The binder covered a largely hydrophobic helix near the N-terminus of its target, phosphatidylglycerophosphatase and protein-tyrosine phosphatase 1 from Pancrustacea, along with nearby loops bearing tryptophans. It was an 87-residue minibinder that laid two helices across this surface.

Target sequence: MTSRPGDMGWNMGWAFARLTFLPTLAFNVAMRRVSARQWYNRVDDRLILGALPFRGMTKELVEVEGVKGVVSMNEDYELMWLANAKKEWENVGVKFLQLSTTDIFEAPSQEKLQRGVEFIQEMEGSSEGGSVYVHCKAGRTRSATLVACYLMSKYKWSPEKALEHIVAARPHVWLGPRQHQALATFYETVVQS

Starting binder sequence: NKLTPEEKEKKKKEYREIFNEILIYHGKELNLFFKKYYKYKKENKDKLSEGDKKALEKLKKSVIALAKAARKLIISLMNIVLKKIDQ

All structures and binding effects described here were computed, not measured. Each variant was built on the best design so far, and its mutations were kept only if it ranked higher.

## Variant 1: V63M

With V63M, the binder was predicted to hold the target more loosely than the starting design did. Val63, on the binder's second helix, had only grazed target Met12, Ala15 and Leu19. The longer methionine settled against Ala15 and Leu19, but binder Ala67 lost its contact with Leu19, and binder Tyr25 lost a hydrogen bond to the backbone of target Trp81. The added bulk may have nudged the helices out of place.

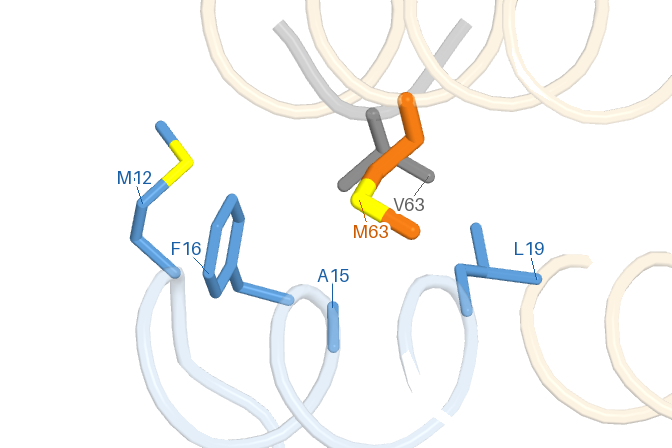
V63M is shown with the old side chain in gray, the new one in orange, and target Met12, Ala15, Phe16 and Leu19 in blue. Here and below, any dashes link polar atoms that lie close in one sampled model; the text follows the consensus of the predictions, so the two can differ.

## Variant 2: S62E+I74T

Predicted binding for S62E+I74T was far worse than for the starting design. On the second helix, glutamate kept the serine's contact with target Met12, while threonine retained target Pro23 but lost Ala26. The binder also adopted a different pose. Both mutations put more polar groups against a greasy surface, which may have been costly, though neither could be blamed alone.

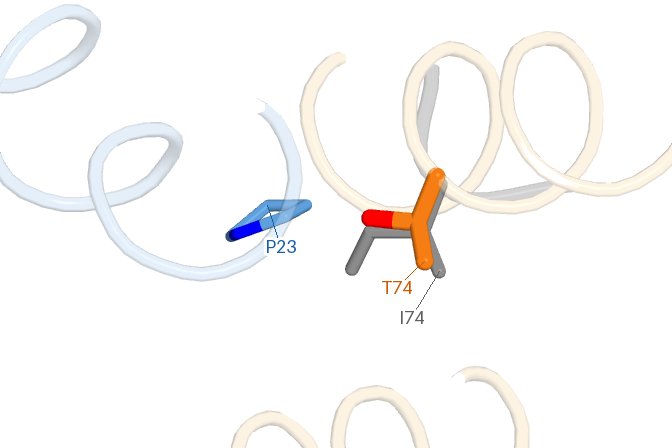
I74T is shown beside target Pro23, with the two binders superimposed.

## Variant 3: I22Y

The I22Y variant looked, in the model, like a far worse binder than the starting design. Ile22, on the binder's first helix, had rested on target Leu22 and Ala26. With tyrosine there, the binder could not be placed reliably, so no new contacts could be read. A large ring probably did not fit the space.

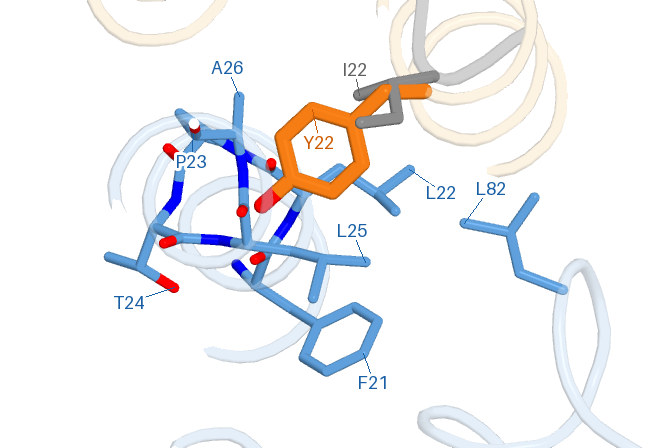
I22Y is overlaid near target Leu22, Leu25, Ala26 and their neighbors.

## Variant 4: Y15V+K36E

The computed outcome of Y15V+K36E was a loss in binding, so the starting design stayed. On the first helix, valine kept target Arg33 but no longer reached Val29, and glutamate kept target Trp10 but lost Trp14. Binder Tyr25 also lost its hydrogen bond, and binder Ile85 left Arg33. Either shortened side chain could have contributed by covering less surface.

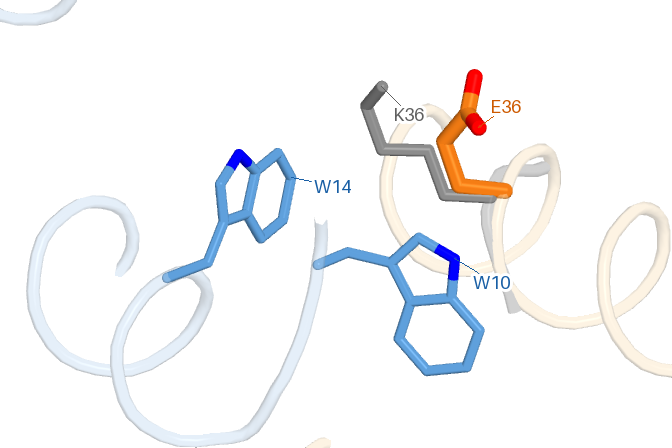
K36E is shown with target Trp10 and Trp14.

## Variant 5: H26L+L73I

H26L+L73I appeared beneficial to predicted binding, and both mutations were carried forward. Binder His26, on the first helix, had only brushed target Leu19 and Leu22, whereas leucine packed against Leu22. On the second helix, isoleucine preserved the contact with target Pro23, and elsewhere binder Ile18 gained target Phe54. Replacing a polar ring with a hydrophobic side chain plausibly suited this patch, but neither mutation was tested alone.

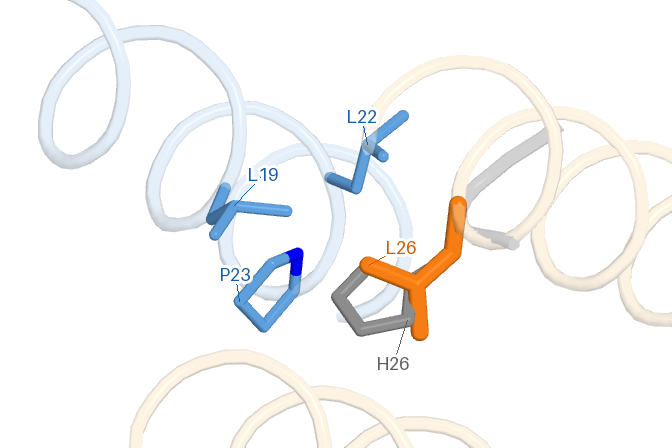
H26L is shown with target Leu19, Leu22 and Pro23.

## Variant 6: I18V+A70L

With I18V+A70L, the binder was expected to bind far more loosely than the best design so far. Binder Ile18 had touched target Val29 and Phe54, and binder Ala70 had sat on target Pro23. The variant yielded no trustworthy arrangement of the two chains. Leucine may have crowded a close approach between helices, although trimming Ile18 could also have mattered.

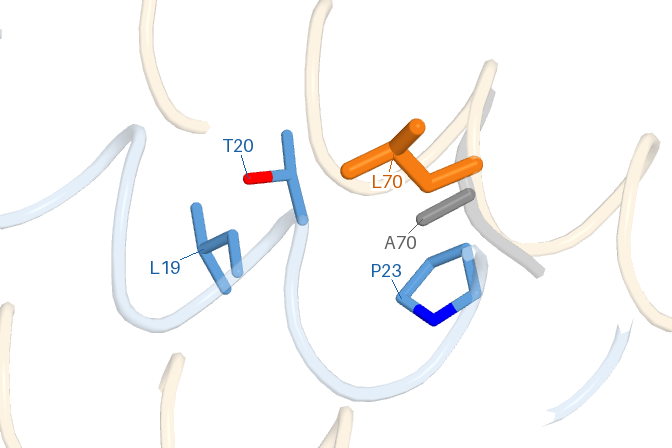
A70L is shown with target Leu19, Thr20 and Pro23.

## Variant 7: K11E

Predicted binding for K11E was better than for the best design so far, and the mutation was kept. Lys11, early in the binder's first helix, had made no consistent target contact. Glutamate lay against target Arg33 and formed a salt bridge with it, probably turning charge repulsion into attraction. Elsewhere, binder Asp52 paired with target Arg4, while binder Ile18 left target Phe54.

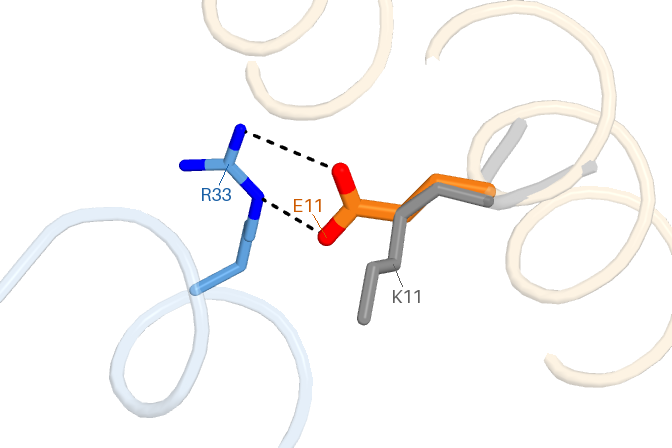
K11E is shown beside target Arg33.

## Variant 8: K36H+Y37H

The modelled K36H+Y37H variant looked neither better nor worse than the best design so far and was set aside. Late in the first helix, binder His36 still met target Trp10 and Trp14, and binder His37 still met Trp10. The histidine rings seemed to cover these tryptophans about as well as the original side chains had.

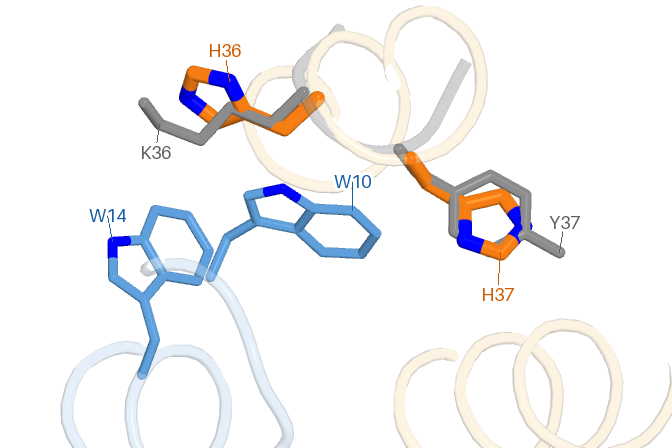
K36H+Y37H is shown with target Trp10 and Trp14.

## Variant 9: V63A

The computed outcome of V63A was essentially no change in binding, so valine stayed. Its glancing contacts with target Met12, Ala15 and Leu19 shrank to a light touch on Leu19. Together with V63M, this suggested that the position contributed little and tolerated shrinking better than growth.

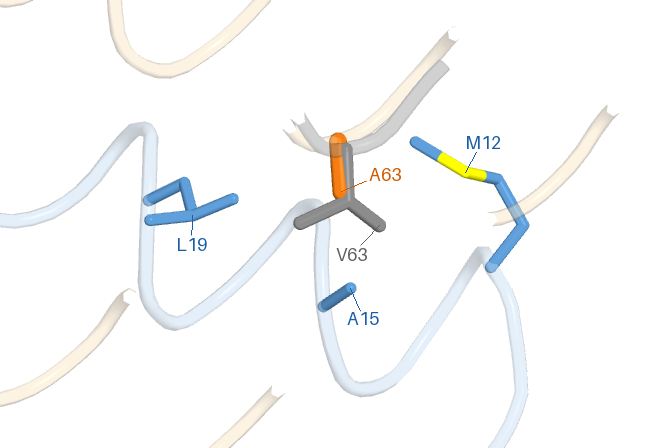
V63A is shown with target Met12, Ala15 and Leu19.

## Variant 10: Y25A

Y25A appeared to help predicted binding and was carried forward. The tyrosine, midway along the first helix, had contacted target Trp81 and Leu82 and hydrogen-bonded to the Trp81 backbone. Alanine gave up that bond but kept both neighbors and added target Leu22, while binder Ile18 and Ile22 gained target Phe54. The salt bridge from binder Asp52 disappeared. A smaller side chain may have let the helix seat more snugly, outweighing the lost polar contacts.

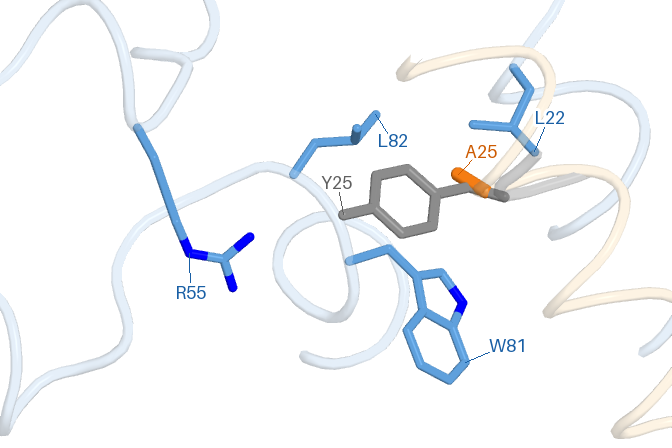
Y25A is shown with target Leu22, Arg55, Trp81 and Leu82.

## Variant 11: K36P

With K36P, the binder was predicted to bind much like the best design so far, and lysine was retained. Proline kept target Trp10 but lost Trp14, while binder Leu32 gained target Met80 and Trp81. Proline usually disrupts helices, so its tolerance here may have reflected compensating contacts nearby.

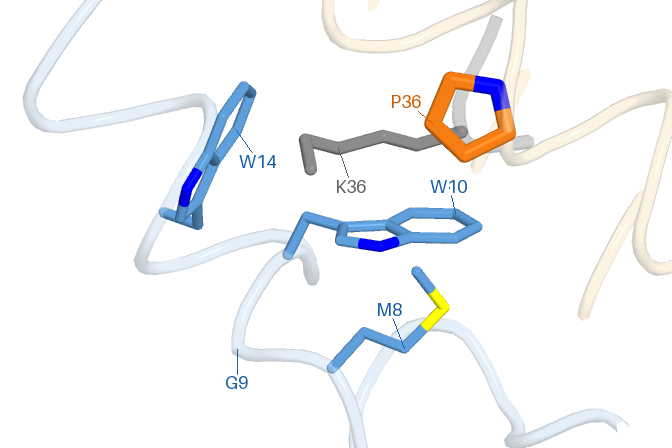
K36P is shown with target Met8, Gly9, Trp10 and Trp14.

## Variant 12: L59Y+V81A

Expected binding for L59Y+V81A was about equal to that of the best design so far, and neither mutation was kept. On the second helix, tyrosine preserved the contacts with target Trp10 and Met12, reached Asn11, and hydrogen-bonded to the Trp10 and Asn11 backbones. Alanine merely skimmed target Ala30 and Arg33, where valine had packed. A gain and a loss may have cancelled, or both may have been negligible.

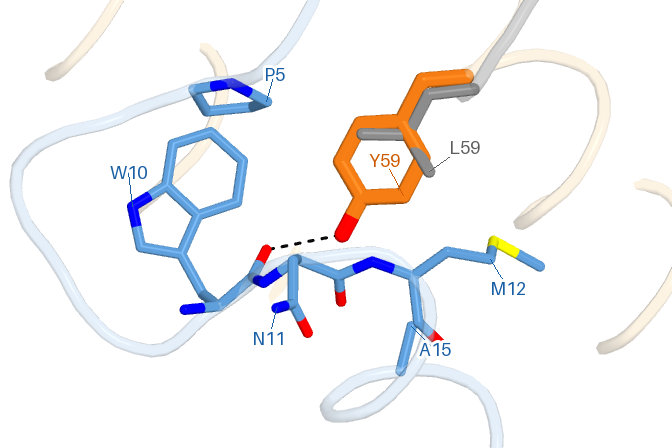
L59Y is shown with target Trp10, Asn11, Met12 and their neighbors.

## Variant 13: I74T+L77F

The I74T+L77F variant looked no stronger or weaker in the model than the best design so far and was dropped. Threonine kept target Ala26 but lost Leu22 and Pro23. Phenylalanine, a turn along the second helix, covered target Ala26, Phe27 and Ala30 as leucine had. Threonine was thus tolerated here, suggesting that the large loss with S62E+I74T depended on the partner mutation or the earlier background.

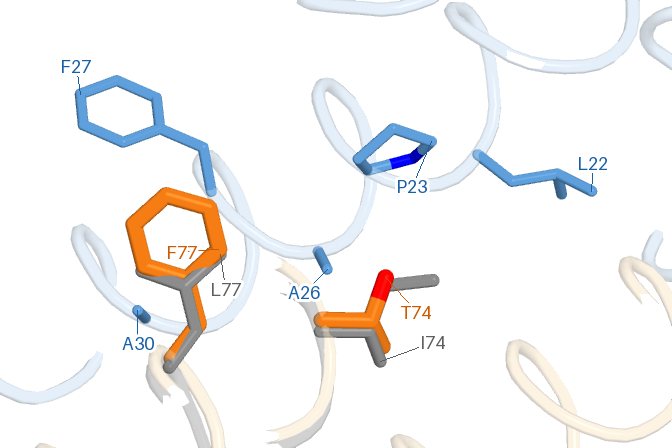
I74T+L77F is shown with target Leu22, Pro23, Ala26, Phe27 and Ala30.

## Variant 14: L66A

L66A appeared inconsequential for predicted binding and was not adopted. Binder Leu66, on the second helix, had lain against target Phe16 and Leu19, whereas alanine scarcely reached Leu19. The contacts did not explain why this loss was tolerated.

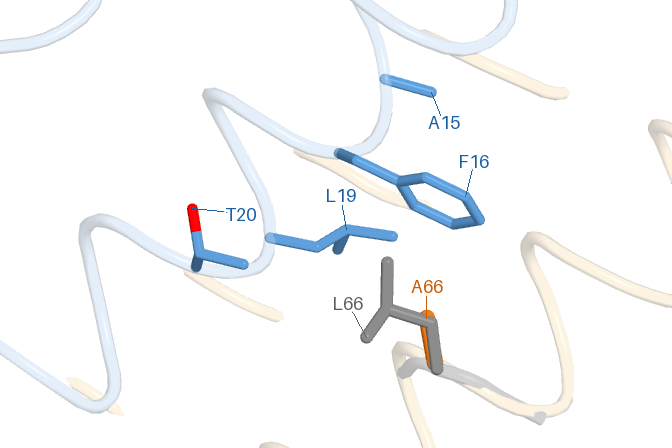
L66A is shown with target Ala15, Phe16, Leu19 and Thr20.

## Variant 15: Y15V+A25Y

The computed outcome of Y15V+A25Y was a loss in binding relative to the best design so far. Valine lost target Val29 and only grazed Arg33. The restored tyrosine hydrogen-bonded to the backbone of target Tyr77, but binder Ile22 left target Phe54, and binder Glu29 lost its hydrogen bond to target Trp81. This agreed with the earlier preference for alanine, although Y15V may have shared the cost.

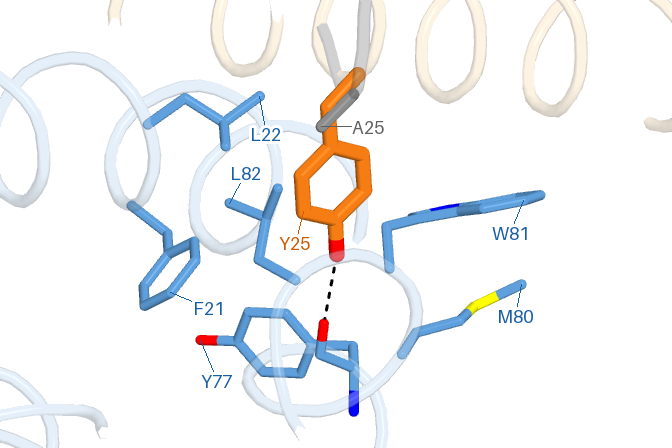
A25Y is shown with target Leu22, Tyr77, Trp81, Leu82 and their neighbors.

## The final design and what the target favored

The best design overall carried K11E+Y25A+H26L+L73I. It was predicted to bind far better than the starting design, with a confidently modelled interface.

Final binder sequence: NKLTPEEKEKEKKEYREIFNEILIALGKELNLFFKKYYKYKKENKDKLSEGDKKALEKLKKSVIALAKAARKIIISLMNIVLKKIDQ

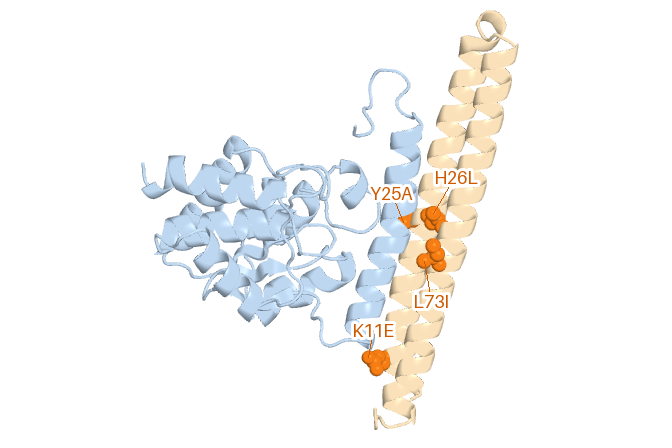
The final complex is shown with the target in pale blue, the binder in pale orange, and the mutated side chains as orange spheres.

The predictions favored a closely fitted hydrophobic face along the target helix from Leu19 to Ala30. The binder supplied it through Ile18, Phe19, Ile22 and Leu26 on one helix and Ala70, Ile73, Ile74 and Leu77 on the other. Around this core, they favored a small side chain at binder position 25, facing target Trp81 and Leu82, and an acidic one at position 11, facing target Arg33. Binder Glu29 formed another salt bridge, with target Arg18, but was never varied. Binder positions 36, 37 and 66 tolerated some substitutions.

The main thing to avoid was extra bulk where the fit seemed close: tyrosine at binder position 22 or 25, methionine at 63, and possibly leucine at 70. Keeping the aromatic binder Tyr15 also looked prudent, though it was only changed alongside other residues. Overall, the predictions favored snug nonpolar packing with complementary charge at its edge.